Biochemist: The target is Hsp33 protein from Staphylococcaceae.

Target sequence: MKSTVYKYMDQSKAFRIFVIKEDKNTIESDVIGLSSFASILLSQEERISFYFKDINNEKILTTDIYSNHNFTYKIYNDTKCDGLLFVTKSKLKNFGASYNSILEYQSLNLIDNFESYYRQSEQLEVSIFRISNHLIMIQPLPFYNEDDYKTLKSLFYKHLESSLNTLIFTEKINVNFEETV

Starting binder: MPNEGFSPEERELVAEHVFFLVERDREAGLIDDATAADIERIYDLIARGDFLAAEEANRELERREDRR

Predicted structure:
């Protein structure tokens, strides 16, 4: 299976913008899109695994993501629930020195849950949101202007197509994935 | 060690999660049985709070992987 991520810069070169065009708004399409974005946020030779469990320690879903833009996933249950999110980030050659995070979540809202991980555990500012048939990630670069960031997000919500047309296309990223057993 | 800030209960939850990942990687042929066993031992030591032994075991694994 393959996913395509379109990478842009804004005119001021202060923001990276990543876009996935997806006609479905399902938990599986969110797993695929968020895993694709996660593969892009990794440094070279890194992997990251997200593992959602409910409050009864029952499996909800997993996704295991590699910096070479490959990932595997499994959805066991898609019931809206509270639970724990386990995240393991490691280098491919040094799995024993993994960084592990445990986050509580209330309701399975994958976009919010992934954003929360980046902000809380990595101190990484990103905005991820769905507008129409687009999943969008904005990654501000160092020394970005906060008002410009807010304006950019507002323009996407109000005027998606014209806002996309103002961006500088830089790269098409192919992501390979499969559902595991 | 990155996991020293967790409670004993949290360390066990992390170890369970890591064991799941390691078993899946072994079954997929991404790591061999010896590497899988080493990682499982490291996280078992972390779960027990033996951080010095876990750190030494991890350094031994790093040295082996750097030679590949």
């Amino acid at each position: 299976m393959k996913s395509t991520v379109y990478k842009y810069m804004d005119q001021s070169k202060a923001f990276r913008i990543f876009v996935i065009k997806e006609d479905k708004n399902t938990i599986e399409s969110d797993v695929i899109g968020l895993s694709s974005f996660a593969s892009i946020l990794l440094s070279q030779e890194e992997r990251i695994s997200f593992y959602f469990k409910d409050i009864n320690n029952e499996k909800i879903l997993t996704t295991d993501i590699y910096s070479n833009h490959n990932f595997t996933y499994k959805i066991y249950n898609d019931t809206k629930c509270d639970g724990l999110l386990f995240v393991t980030k490691s280098k491919l050659k040094n799995f024993g020195a993994s960084y592990n995070s445990i986050l509580e979540y209330q309701s399975l809202n994958l976009i919010d849950n992934f954003e929360s991980y980046y902000r809380q555990s990595e101190q990484l500012e990103v905005s991820i949101f769905r507008i129409s048939n687009h999943l969008i990630m904005i990654q501000p670069l160092p020394f970005y202007n906060e008002d410009d960031y807010k304006t950019l997000k507002s323009l996407f919500y109000k005027h998606l197509e014209s806002s996309l047309n103002t961006l500088i296309f830089t790269e098409k990223i192919n992501v390979n994935f499969e559902e595991t057993v | 060690m990155p996991n020293e800030g967790f409670s004993p209960e949290e360390r066990e939850l992390v170890a369970e999660h890591v064991f799941f990942l390691v078993e899946r990687d072994r079954e997929a042929g991404l790591i061999d049985d010896a590497t899988a066993a080493d990682i499982e031992r490291i996280y078992d030591l972390i779960a027990r709070g033996d951080f010095l032994a876990a750190e030494e075991a991890n350094r031994e694994l790093e040295r082996r992987e750097d030679r590949r």

Structural biologist: All structures and outcomes here are predicted by a model, not measured in experiments.

Biochemist: The first design changes binder His17 to Met, Asp25 to Gln and Asn58 to Glu. On the target, His17 touches Tyr51 and Phe86 and hydrogen-bonds to Thr88, Asp25 pairs with Arg47 near Asp64, and Asn58 meets Gly96. What happens?

Structural biologist: Predicted binding holds steady, so the start remains our reference, the best design so far. Met17 touches target Tyr51 and Thr88, Gln25 reaches Phe95, and Glu58 makes little contact. New packing may offset the lost polar bonds.

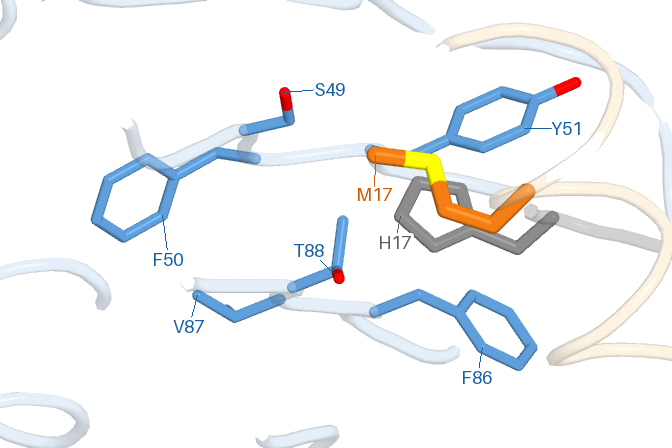
Binder His17 (gray) to Met (orange), with target Tyr51, Phe86 and Thr88 in blue. In every panel, a dashed line is a polar contact in that particular model; the text counts only contacts that most of the models share.

Biochemist: What about Leu21 to Phe, Leu30 to Met and Glu62 to Arg? Leu21 rests on target Ser49, Thr88 and Phe95, Leu30 grazes Tyr66, and Glu62 hydrogen-bonds to Asn94.

Structural biologist: Binding is predicted to stay similar. Phe21 shifts toward target Tyr51 and Asp64, and Met30 settles against Tyr66, but Arg62 loses the hydrogen bond.

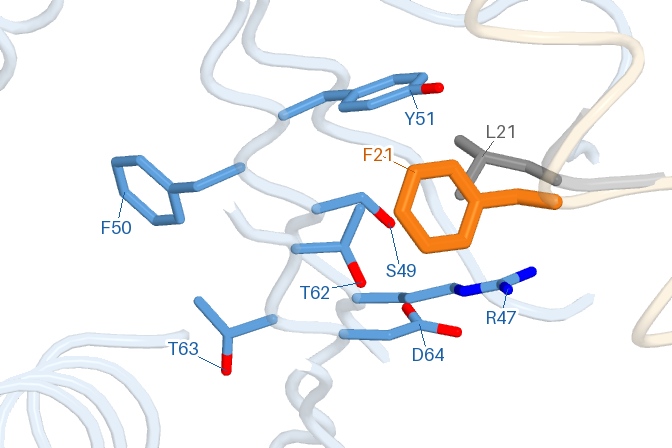
Leu21 to Phe, near target Ser49, Tyr51 and Asp64.

Biochemist: And Pro2 to Asn, in the binder loop against target Tyr99?

Structural biologist: That is predicted to boost binding and becomes the reference. Asn2 also touches Tyr99, so the contacts don't explain the gain.

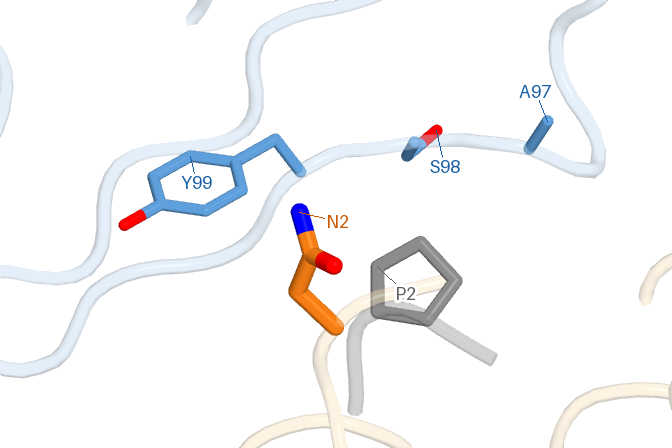
Pro2 to Asn, beside target Tyr99.

Biochemist: How does Leu21 to Tyr fare? This first-helix leucine now touches target Ser49 and Thr88.

Structural biologist: It is predicted to diminish binding, and the tyrosine cannot be placed reliably. Phenylalanine was tolerated alongside other substitutions, so the hydroxyl may be the difficulty.

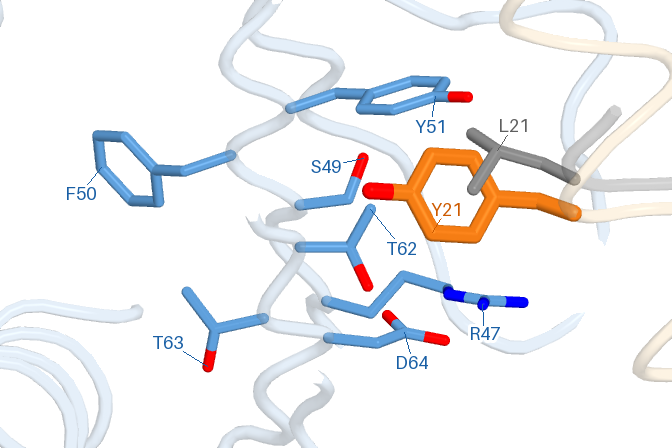
Leu21 to Tyr, near target Ser49, Tyr51 and Asp64.

Biochemist: Take Val18 to Ile with Arg24 to Lys. Val18 skims target Asn100, while Arg24 forms a salt bridge with Asp64 near the like-charged Arg47.

Structural biologist: Together they are predicted to boost binding, and both are kept. Ile18 reaches target Thr88, and Lys24 retains the bridge. Fuller packing or less repulsion from Arg47 could contribute.

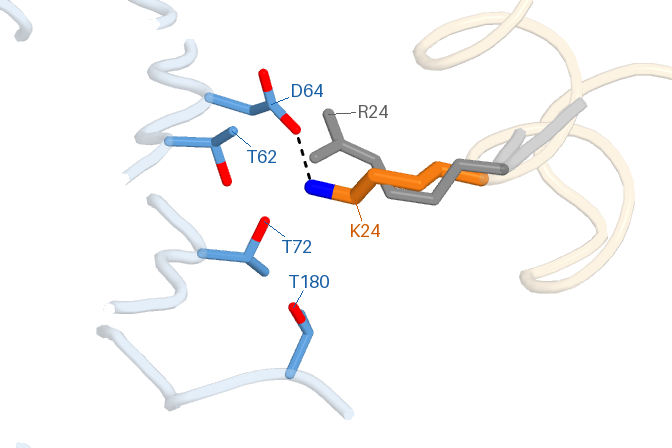
Arg24 to Lys, near target Asp64 and Thr72.

Biochemist: What of Ile39 to Leu, Ile42 to Thr and Glu62 to Ile? The originals respectively contact target Phe95, brush Gly96 and hydrogen-bond to Asn94.

Structural biologist: The prediction is essentially unchanged, and the reference stays. Leu39 still meets target Phe95, Thr42 has no consistent partner, and Ile62 leans on Asn94, perhaps compensating for the lost bond.

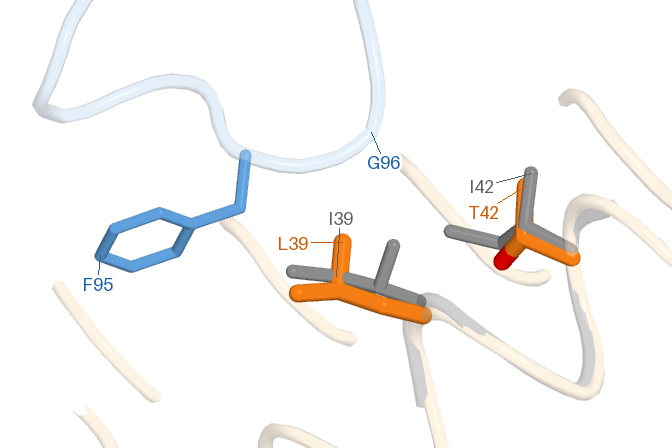
Ile39 to Leu and Ile42 to Thr, by target Phe95 and Gly96.

Biochemist: Next come Asn2 to Phe, Ile42 to Glu and Tyr43 to Phe. Asn2 touches target Tyr99 and bonds to Asn100's backbone, Ile42 brushes Gly96, and Tyr43 hydrogen-bonds to Asn100.

Structural biologist: This design is predicted to diminish binding. Phe2 and Glu42 scarcely reach the target, while Phe43 lies against its Phe95 and Gly96. Losing the bonds to Asn100 is a plausible cause.

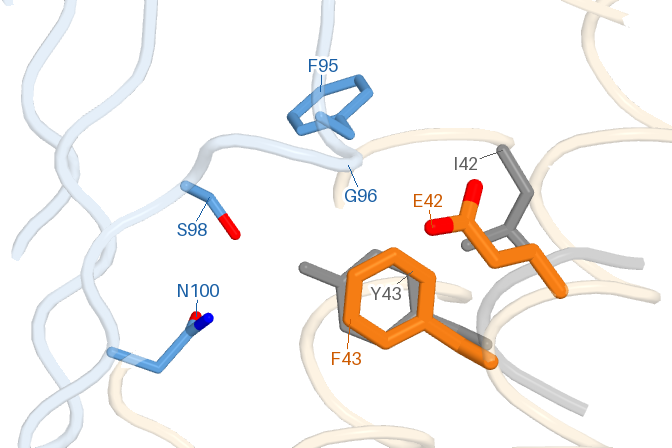
Tyr43 to Phe and Ile42 to Glu, near target Phe95, Gly96 and Asn100.

Biochemist: And Val14 to Ile with His17 to Asn? Val14 sits on target Asn100 and Ile102. His17 hydrogen-bonds to Ser49 and Thr88 and contacts Tyr51, Phe86 and Val87.

Structural biologist: A boost in binding is predicted, making this the reference. Ile14 keeps the same partners, while Asn17 touches target Tyr51 and hydrogen-bonds to Lys53. Either the extra nonpolar bulk or the new bond might help.

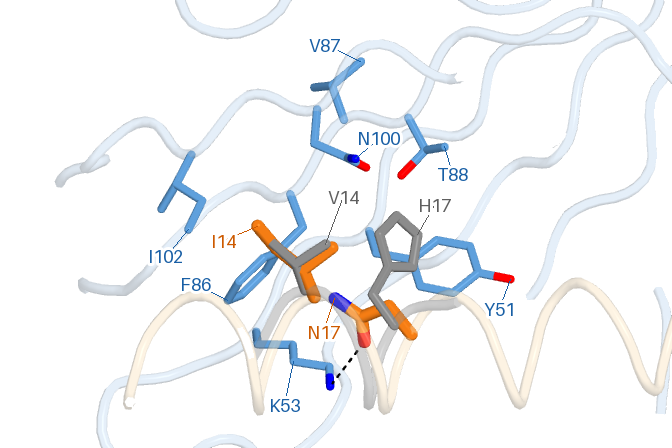
His17 to Asn and Val14 to Ile, with target Tyr51, Lys53 and Ile102.

Biochemist: How about Ile14 to Asp and Phe20 to Val? Ile14 covers target Asn100 and Ile102, and Phe20 meets Tyr51 and Lys59.

Structural biologist: They are predicted to diminish binding sharply. Asp14 loses target Ile102, and Val20 keeps only Tyr51. A charge beside a nonpolar patch and the removal of a ring could both be costly.

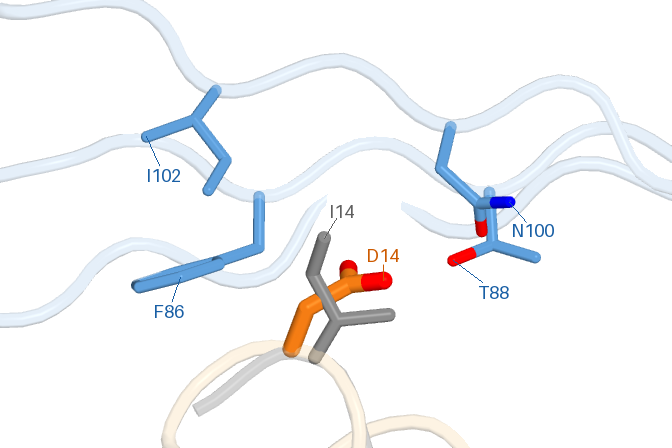
Ile14 to Asp, near target Asn100 and Ile102.

Biochemist: Consider Leu30 to Phe and Ile42 to Asn, where the originals now lie against target Tyr66 and Gly96, respectively.

Structural biologist: The pair is predicted to diminish binding. Both contacts become marginal, suggesting a poorer fit.

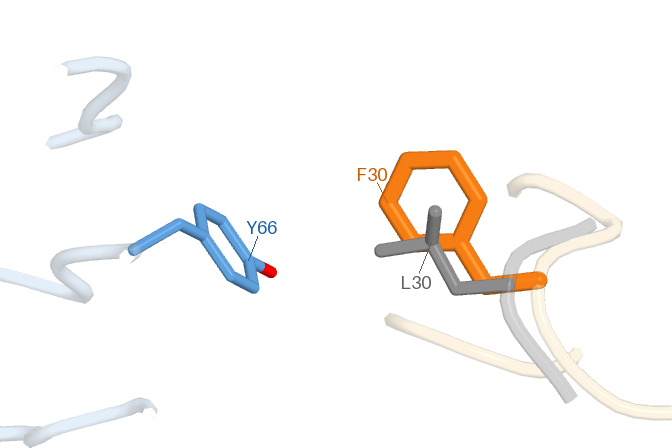
Leu30 to Phe, beside target Tyr66.

Biochemist: What follows from Leu13 to Met, Leu30 to Met and Ile39 to Glu? Their current target partners are Phe86, Tyr66 and Phe95, in that order.

Structural biologist: These are predicted to boost binding, and all enter the reference. Met13 adds target Asn57, and Met30 adds Lys93, including a backbone hydrogen bond. Glu39 touches Asn94 and Phe95 and bonds to the backbone of Phe95 and Gly96. Carboxylates suit exposed backbone NH groups, so it may anchor that target loop.

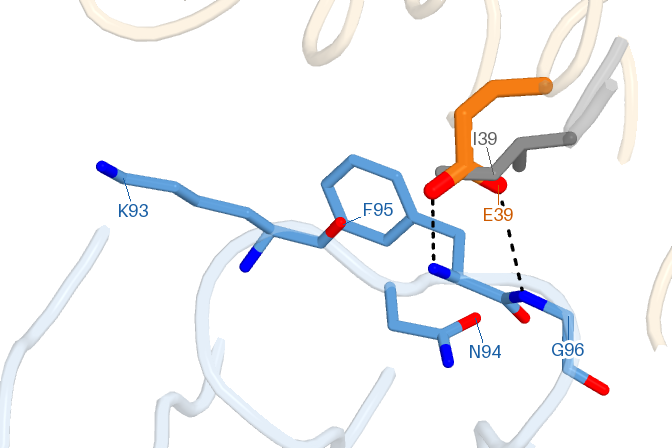
Ile39 to Glu, with target Asn94, Phe95 and Gly96.

Biochemist: And Glu10 to Gln, against target Ile102?

Structural biologist: Predicted binding is about level, so Glu10 stays. Gln10 keeps that contact, suggesting the charge matters little.

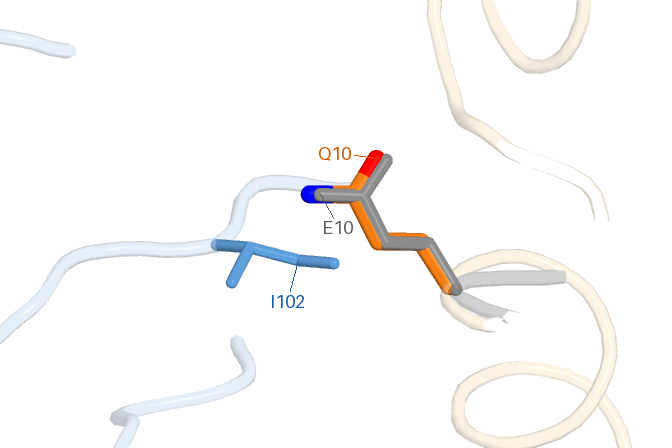
Glu10 to Gln, beside target Ile102.

Biochemist: What about reverting Met30 to Leu? The methionine engages target Tyr66 and Lys93.

Structural biologist: Little change is predicted, and Met30 stays. Leu30 only grazes those partners, so the earlier gain probably owes more to binder Met13, Glu39 or both.

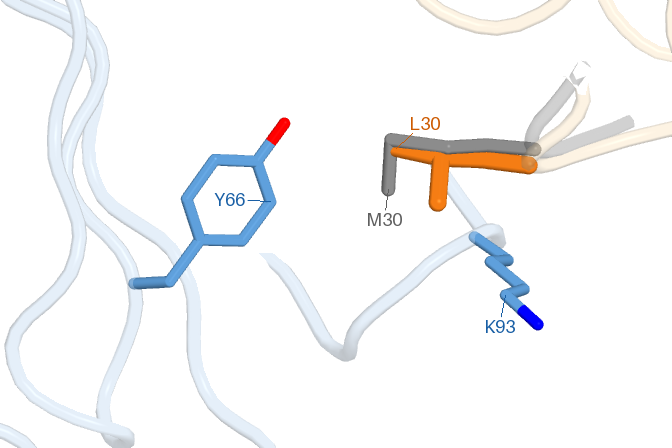
Met30 to Leu, near target Tyr66 and Lys93.

Biochemist: How does Val22 to Tyr do? The valine touches target Phe95.

Structural biologist: It is predicted to diminish binding greatly. Tyr22 still meets Phe95, but binder Asn3, Ile18 and Met30 lose target Asn100, Thr88 and Tyr66, respectively. The large ring may push the binder out of position.

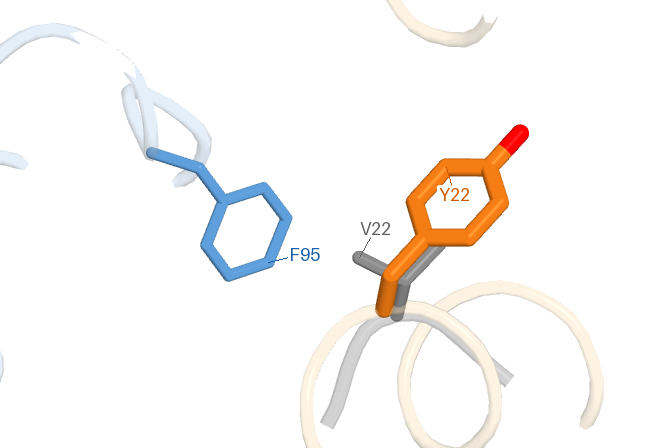
Val22 to Tyr, beside target Phe95.

Biochemist: Take Ile18 to Lys with Leu21 to Val. Both originals contact target Phe95, with Ile18 also on Thr88 and Leu21 on Ser49.

Structural biologist: Much diminished binding is predicted. Lys18 hydrogen-bonds to target Ser98, Val21 moves to Tyr51, and binder Lys24 loses its salt bridge. The nonpolar cluster around target Phe95 seems disrupted.

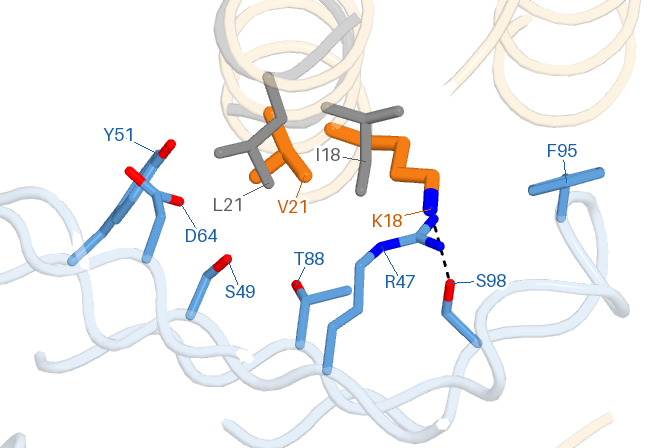
Leu21 to Val and Ile18 to Lys, near target Tyr51, Phe95 and Ser98.

Biochemist: And Phe20 to Pro with Tyr43 to Phe? Phe20 rests on target Tyr51, while Tyr43 hydrogen-bonds to Ser98, Asn100 and the Phe95 backbone.

Structural biologist: The combination is predicted to diminish binding severely. Pro20 has no lasting contact, and Phe43 touches target Phe95 and Gly96 without those bonds. Proline may also distort the first helix.

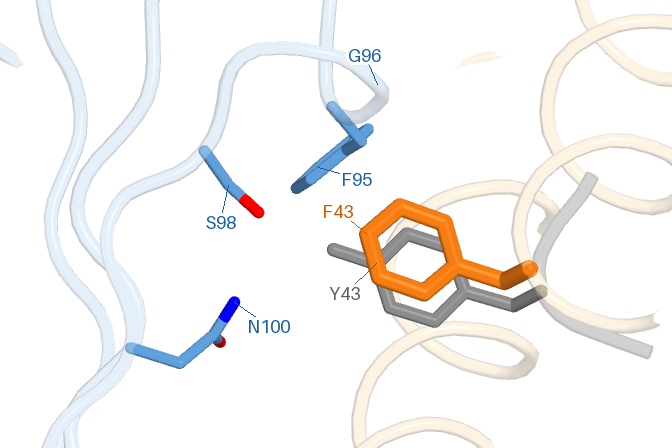
Tyr43 to Phe, with target Phe95, Ser98 and Asn100.

Biochemist: What about Asn2 to Gln? Asn2 touches target Tyr99 and bonds to Asn100's backbone.

Structural biologist: Expected binding is much the same, and Asn2 stays. Gln2 preserves both interactions, probably because it offers the same amide group.

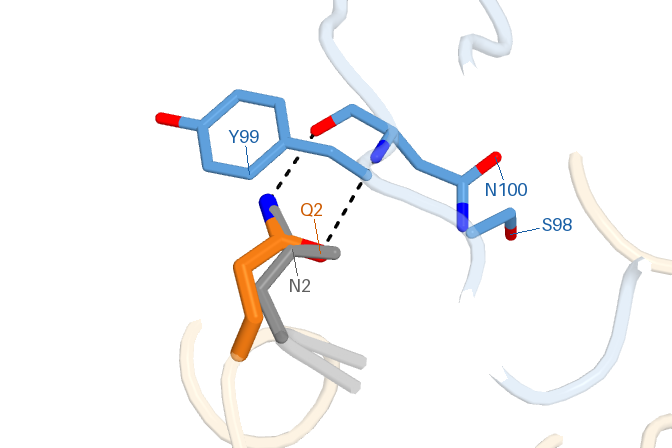
Asn2 to Gln, near target Tyr99 and Asn100.

Biochemist: Which design is best overall?

Structural biologist: The one carrying Pro2 to Asn, Leu13 to Met, Val14 to Ile, His17 to Asn, Val18 to Ile, Arg24 to Lys, Leu30 to Met and Ile39 to Glu. It is predicted to bind far better than the start, with a confidently modelled interface.

Final binder: MNNEGFSPEEREMIAENIFFLVEKDREAGMIDDATAADEERIYDLIARGDFLAAEEANRELERREDRR

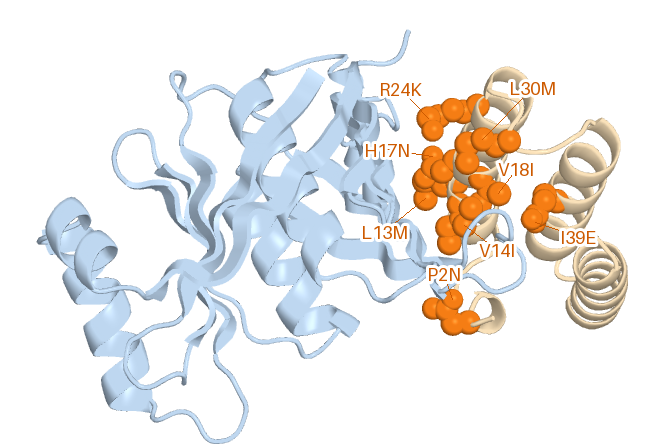
The final complex, with the target pale blue, the binder pale orange and substituted side chains as orange spheres.

Biochemist: So what does this target want from a binder?

Structural biologist: The predictions favor a helix laying nonpolar side chains across the target's strands and its loop residue Phe95. Binder Met13 meets target Phe86, Ile14 meets Ile102, and Phe20 meets Tyr51, while the aliphatic Ile18, Leu21 and Val22 gather around Phe95. Alongside them, binder Asn17 bonds to target Lys53, and Lys24 pairs with Asp64.

They also favor hydrogen-bonding partners for the target stretch from Phe95 to Asn100: an amide at binder position 2, glutamate at 39 and tyrosine at 43. Positions 10 and 30 tolerate conservative substitutions.

They disfavor tyrosine at 21 and especially 22. Charge at 14 or 18, valine at 20 or 21, proline at 20, phenylalanine at 2, 30 or 43, and glutamate or asparagine at 42 also look risky, though each appears only in combination with other substitutions.